Substitutions in a nanobody against a Bacillota thioredoxin

The target is thioredoxin from Bacillota: MLKHIENTNEFLEATKGKKALVDFFAVWCGPCNALGPILEKIASEHEGIDIIKVDVDKAPEIAAKYGIQSIPTLILFEDGKAIDMRVGYLPEDSLLRFAKLK

The starting binder is a nanobody (VHH): QVQLQESGGGLVQAGESLRLSCAASGGTSSLKRMGWFRQAPGKEREFVASISVKYGGTYAMDFVKGRFTISRDNSKNTLYLQMNSLKPEDTAVYYCAASDTYPNNYDEEEYDYWGQGTQVTVSS

Computed backbone of the complex, before any changes:
């Protein structure tokens, strides 16, 4: 499942689950836009992960809480904890490995 | 086991500078985020600044932005807080904290390791 999150309460609820992949992005960011279709494909093909999109211009408070300085930034949540972070674009194969889906 | 030891605190006059250090030892290869918190007399402990170990990205609270700079020396596993233009309201015990995860900066409960603190006192 893929969700766009715009506030802290939605973010907390969306990241509580067993596994969530958070993508911090902005609409003006070229590499972010390249990552979008890959994330949509993963969301459609994998049931064991929630894909959470956070627009840093719409939800700057969330970006600040996690110290986001560059976009795209990916954070892997497991059982509500942010266990790993990756700055920059990843192709699908690397993204699946980062999310522990392969 | 990760151990954190702060140093560099002391008494200074308003407008002066101090540099705090935090030496990390033990199983430090798992550390992903390090940061500084502070606790003023009669107040709750509050987040000051953090740095990503791998990526070097930093974040600091608005009340210290432009005055405090967090940095880290990878070769020495040492975290620094350069505090410039100190004010009496900066008086606090400063704590080094670290995590094996990427915690919410503000949430001290998400940080795994803590030092014992170093006192900074700023007189007017």
């Amino acid at each position: 499942m893929l969700k766009h999150i715009e506030n802290t309460n939605e973010f907390l609820e969306a990241t509580k689950g067993k596994k969530a992949l958070v993508d911090f992005f902005a609409v003006w960011c070229g590499p972010c836009n390249a990552l979008g279709p890959i994330l949509e494909k993963i969301a459609s093909e994998h049931e064991g992960i929630d894909i959470i999109k956070v627009d840093v211009d719409k939800a700057p408070e969330i970006a600040a809480k996690y110290g986001i300085q560059s976009i795209p930034t990916l954070i892997l949540f497991e059982d509500g904890k942010a266990i790993d972070m990756r700055v920059g674009y990843l192709p699908e194969d690397s993204l699946l490995r980062f999310a522990k889906l392969k | 086991q990760v151990q954190l030891q702060e140093s560099g605190g002391g008494l200074v006059q308003a407008g002066e500078s101090l540099r705090l250090s935090c030496a990390a030892s033990g199983g430090t290869s798992s550390l992903k985020r390090m940061g500084w918190f502070r606790q003023a007399p009669g107040k709750e402990r509050e987040f000051v600044a953090s740095i990503s170990v791998k990526y070097g990205g930093t974040y600091a609270m608005d009340f210290v932005k432009g005055r405090f700079t967090i940095s880290r020396d990878n070769s020495k596993n040492t975290l620094y807080l350069q505090m410039n233009s100190l004010k009496p309201e900066d008086t606090a015990v400063y704590y080094c904290a670290a995590s094996d995860t990427y915690p919410n900066n503000y949430d001290e409960e998400e940080y795994d390791y803590w030092g014992q603190g170093t006192q900074v006192t700023v007189s007017s």

The site on the target spans helix residues A64, K65 and Y66, loop residues G67 and Q69, and strand residues I75 and K81 through V87. Numbering is sequential along each chain, with no antibody scheme. All structures and changes in binding described here are computed, not measured. Each variant is built on and compared with the best design so far, called the reference.

1. Problem: Binder S52 in CDR2 grazes target M85, and binder T101 in CDR3 grazes target A82. What do S52T and T101F do together? Solution: Predicted affinity increases, and this variant becomes the reference. T52 remains peripheral, while F101 lies against target K81 and I83. Binder Y102 gains contact with target A82 and I83, and binder K32 loses its hydrogen bond to the target I83 backbone. The ring plausibly buries more surface, though neither substitution is tested alone.

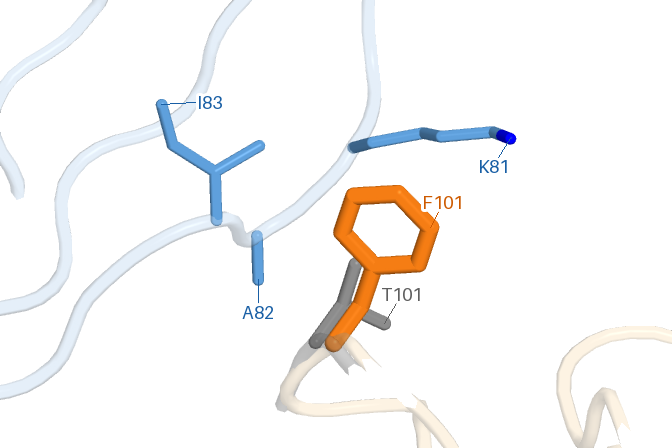
T101F beside target K81, A82 and I83, with the old side chain gray, the new one orange and target residues blue. Each close-up shows one of several predicted models, with close polar atoms joined by dashes; a bond that most other predictions lack is treated as absent in the text.

2. Problem: Binder N105 rests against target K65 and hydrogen-bonds to the backbone of target A64 and K65. How does N105I fare? Solution: Predicted affinity is higher, and N105I is carried forward. I105 keeps only the backbone-to-backbone bond with K65. Binder Y59 also loses contact with target A64, as does binder N104 with target Y66. These losses do not explain the gain.

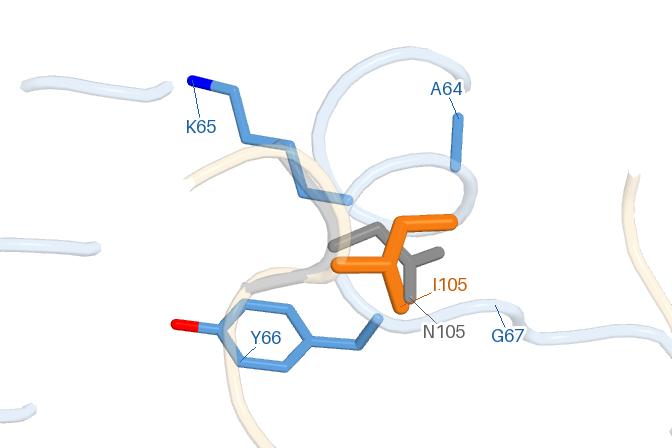
N105I with target A64, K65, Y66 and G67.

3. Problem: Binder Y102 covers target I83, D84 and M85 and shares a backbone hydrogen bond with A82, as binder I105 does with target K65. What follows from Y102G with I105R? Solution: Predicted affinity is far lower, so the reference stays. The complex cannot be modelled reliably. Removing the ring or placing a positive charge near target K65 could each be responsible.

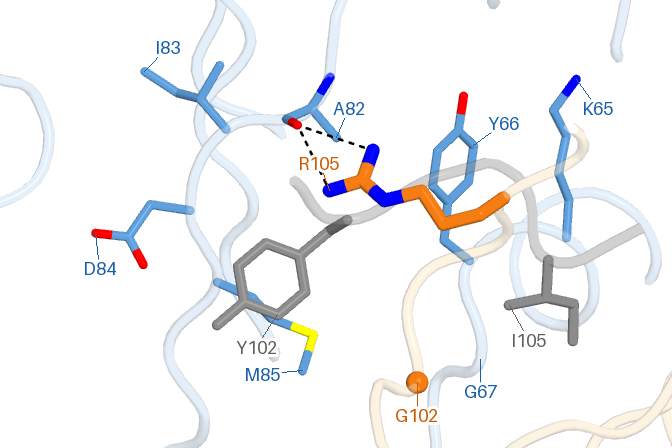
Y102G and I105R with target K65 to G67 and A82 to M85.

4. Problem: Binder Y55 in CDR2 lies across target M85, R86 and V87, hydrogen-bonding to the V87 backbone. What is the effect of Y55F? Solution: Predicted affinity decreases, and tyrosine stays. F55 only brushes target M85. Since phenylalanine lacks just the hydroxyl, that group probably holds the ring against the strand.

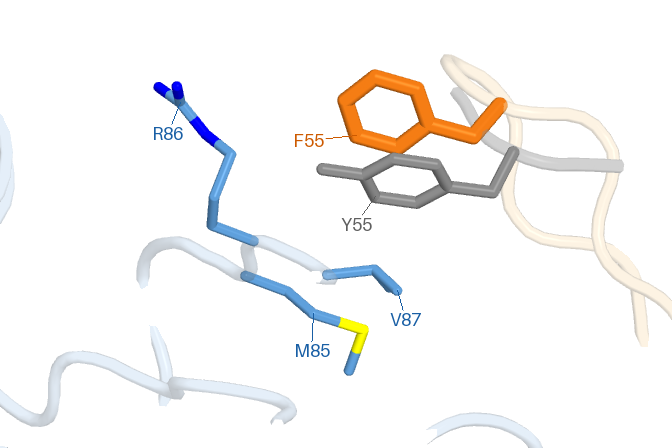
Y55F with target M85, R86 and V87.

5. Problem: Binder Y106 in CDR3 leans on target K65. What does Y106W do? Solution: The variant has lower predicted affinity and is set aside. W106 reaches target A64 as well as K65, so the contacts offer no clear cause. The bulkier ring may fit less comfortably against the helix.

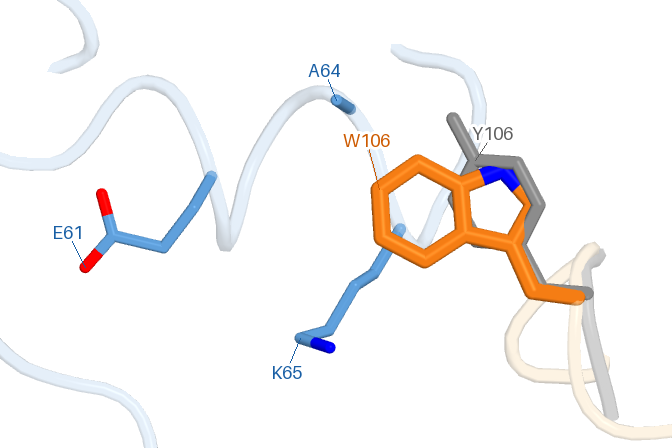
Y106W with target E61, A64 and K65.

6. Problem: Binder F101 sits against target K81 and I83. How does F101V compare? Solution: Predicted affinity is lower, and phenylalanine is kept. V101 contacts target K81 and A82 but not I83. A short, branched side chain probably covers this stretch of strand less fully.

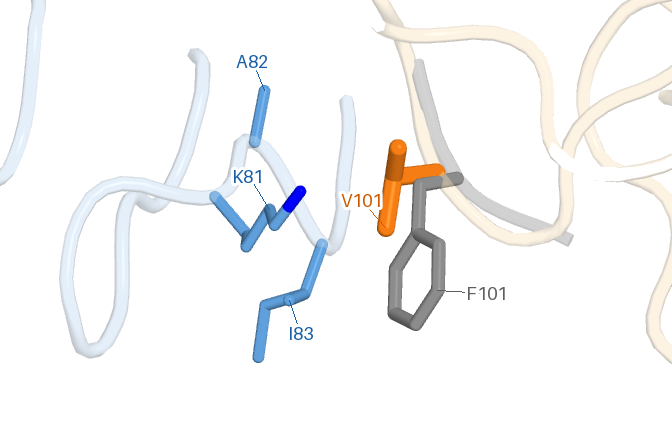
F101V with target K81, A82 and I83.

7. Problem: Binder Y102 bonds to the target A82 backbone and covers I83 through M85, while binder N104 touches target K65. What happens with Y102V and N104I? Solution: Predicted affinity decreases, and neither is kept. V102 retains the backbone bond and target D84 and M85, but trades packing against I83 for A82. I104 adds target Y66, binder I105 gains target Y66 and G67, and binder K32 meets target D84. Losing the aromatic ring may outweigh these additions, but either substitution could be at fault.

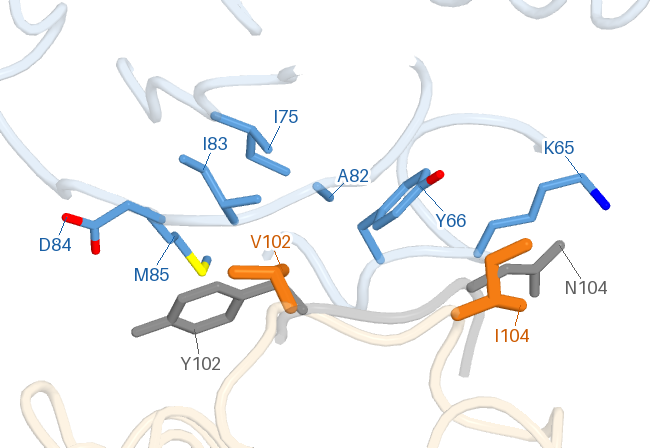
Y102V and N104I with target K65, Y66, I75 and A82 to M85.

8. Problem: The ring of binder Y106 rests on target K65. What comes of Y106S? Solution: Predicted affinity decreases sharply, leaving the reference in place. S106 makes no lasting contact with the target, although binder Y59 gains target A64 and binder I105 settles against target K65 and Y66. Serine is probably too short to cover the lysine's hydrocarbon stem as a ring can.

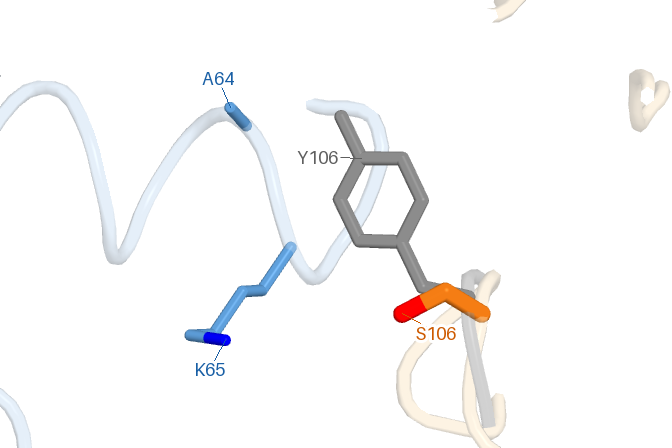
Y106S with target A64 and K65.

9. Problem: Binder Y55 spans target M85 through V87 and bonds to the V87 backbone, while binder Y106 meets target K65. What do Y55F and Y106L do as a pair? Solution: Predicted affinity is much lower, and both are dropped. No dependable bound structure emerges. Y55F is already unfavorable alone, and leucine may add to the cost by weakening the helix side of the interface too.

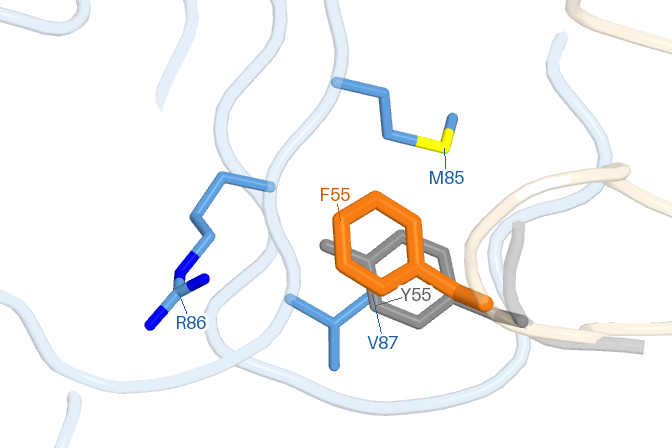
Y55F with target M85, R86 and V87.

10. Problem: Binder P103 in CDR3 only skims target K65 and Y66. What does P103G change? Solution: Predicted affinity increases, making this the new reference. G103 lightly touches those residues and target A82, and binder F101 now lies against A82 as well. Removing the proline ring may give the loop the room or flexibility to seat its neighbors better.

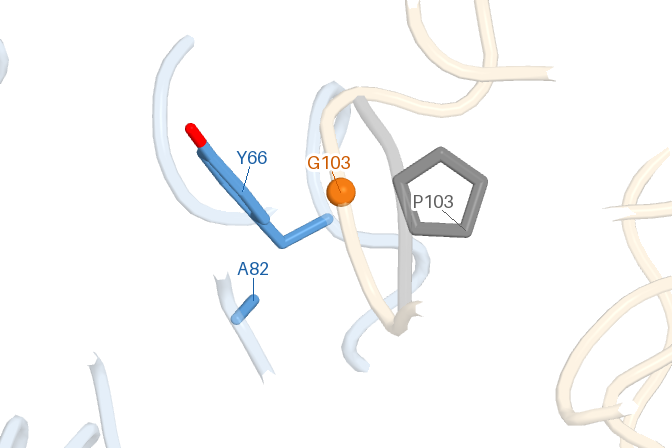
P103G with target Y66 and A82.

11. Problem: Binder F101 now covers target K81, A82 and I83. How does F101Y fare? Solution: Predicted affinity is essentially unchanged, so the reference keeps F101. Y101 touches the same residues, suggesting that the ring does the work and the hydroxyl adds little.

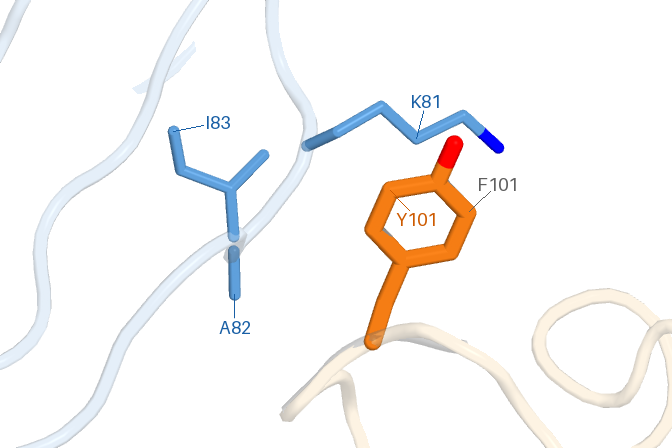
F101Y with target K81, A82 and I83.

12. Problem: Binder G103 makes glancing contact with target K65, Y66 and A82. What is the result of G103M? Solution: There is a large decrease in predicted affinity, and glycine stays. M103 merely brushes target K65 and Y66, and binder Y55 loses its bond to the target V87 backbone. A long side chain here may shift the binder without adding useful packing.

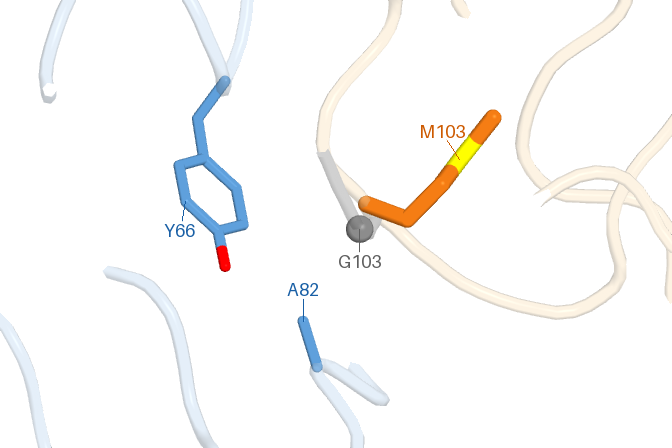
G103M with target Y66 and A82.

13. Problem: Binder N104 lies against target K65. What happens with N104Y? Solution: Predicted affinity is lower, so asparagine remains. Y104 adds target Y66, binder K54 bonds to the target M85 backbone, and binder I105 reaches target G67. The added contacts leave the decrease unexplained.

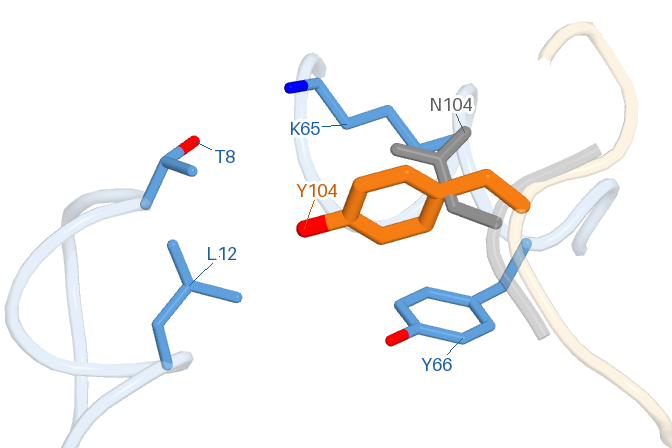
N104Y with target T8, L12, K65 and Y66.

14. Problem: Binder R33 in CDR1 hydrogen-bonds to the target Y66 backbone, and binder Y106 contacts target K65. What follows from R33F with Y106A? Solution: Predicted affinity decreases steeply, and the reference stands. The binder's placement is too uncertain to read contacts from. Phenylalanine cannot donate arginine's hydrogen bond and alanine has no ring, so both may contribute.

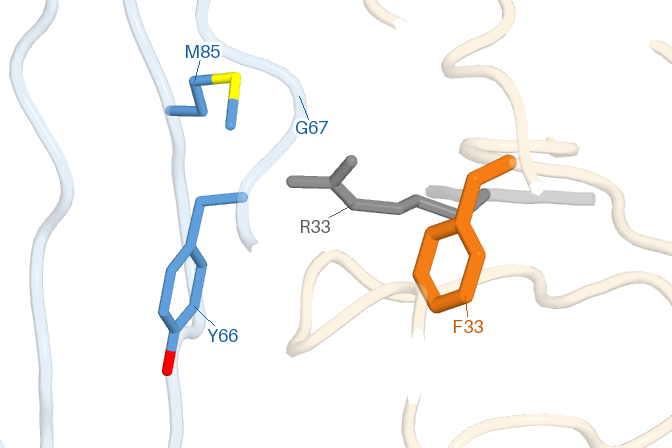
R33F with target Y66, G67 and M85.

15. Problem: Binder F101 lies along target K81, A82 and I83. What does F101R do? Solution: Predicted affinity stays about level, and F101 is retained. R101 rests against target K81 alone, bringing like charges close. Its long chain and flat end group may supply enough packing to offset the repulsion.

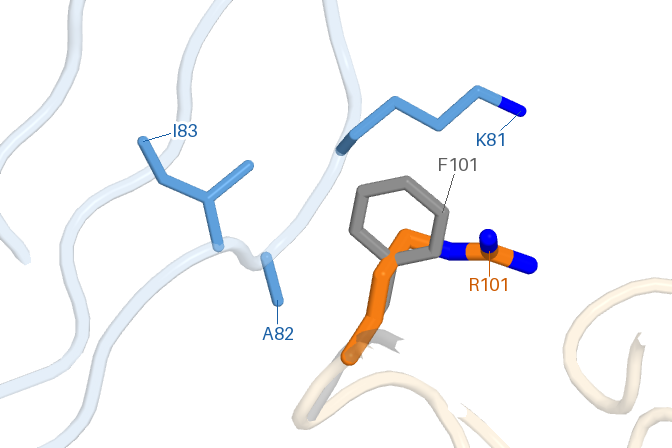
F101R with target K81, A82 and I83.

16. Problem: Binder G57 in CDR2 grazes target Q69, and binder F101 covers target K81 through I83. How do G57A and F101S fare together? Solution: Predicted affinity is lower, and neither is adopted. A57 has no persistent target contact, and S101 touches only target K81. Binder Y55 loses its bond to target V87, while binder I105 gains packing against target K65, Y66 and G67. A cost for shrinking position 101 would agree with F101V, though G57A may share the blame.

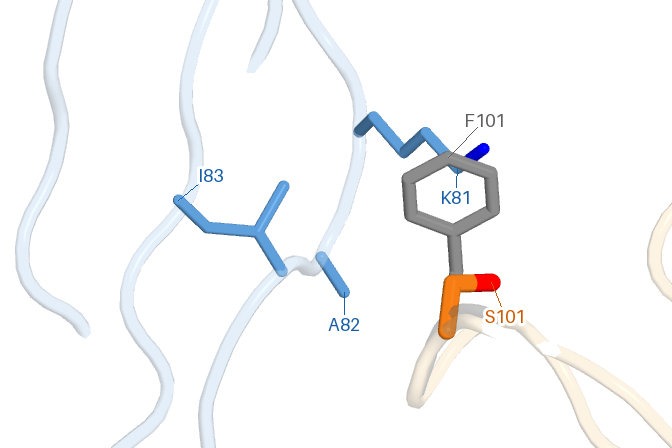
F101S with target K81, A82 and I83.

The best design carries S52T, T101F, N105I and P103G. Its predicted affinity is far higher than that of the starting nanobody, and its interface is modelled with confidence.

Its sequence is: QVQLQESGGGLVQAGESLRLSCAASGGTSSLKRMGWFRQAPGKEREFVASITVKYGGTYAMDFVKGRFTISRDNSKNTLYLQMNSLKPEDTAVYYCAASDFYGNIYDEEEYDYWGQGTQVTVSS

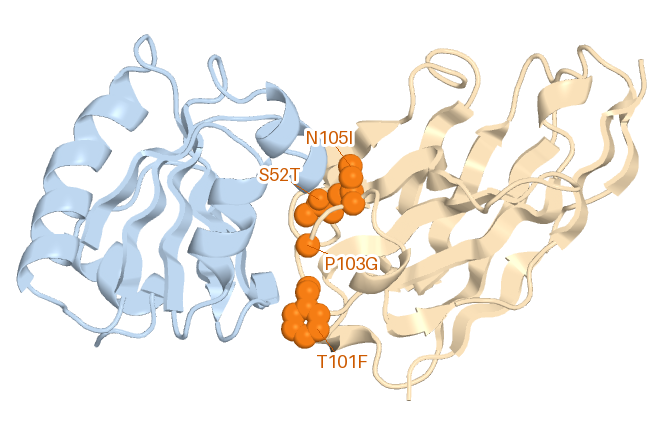
The whole final complex, with the target pale blue, the binder pale orange and the side chains that differ from the start as orange spheres.

The predictions favor a binder that hydrogen-bonds to this target's exposed backbone and lays large side chains over its surface. Along the target strand from K81 to V87, binder position 55 favors tyrosine, hydroxyl included. Position 101 favors size, with phenylalanine, tyrosine and arginine about equal and valine behind. Binder Y102 pairs with the target A82 backbone and covers I83 through M85. It appears worth keeping, although it is only replaced alongside other substitutions.

Around target K65, the predictions favor isoleucine over asparagine at binder position 105, asparagine over tyrosine at 104, and tyrosine over tryptophan or serine at 106. Glycine is preferred at 103, between the strand and helix contacts. Binder R33 and T58 add hydrogen bonds to target Y66 and Q69 respectively, though their individual worth is untested. The changes to avoid are small side chains at 101 or 106, bulk at 103 and loss of the Y55 hydroxyl, and extra contacts alone are no reason to expect higher affinity.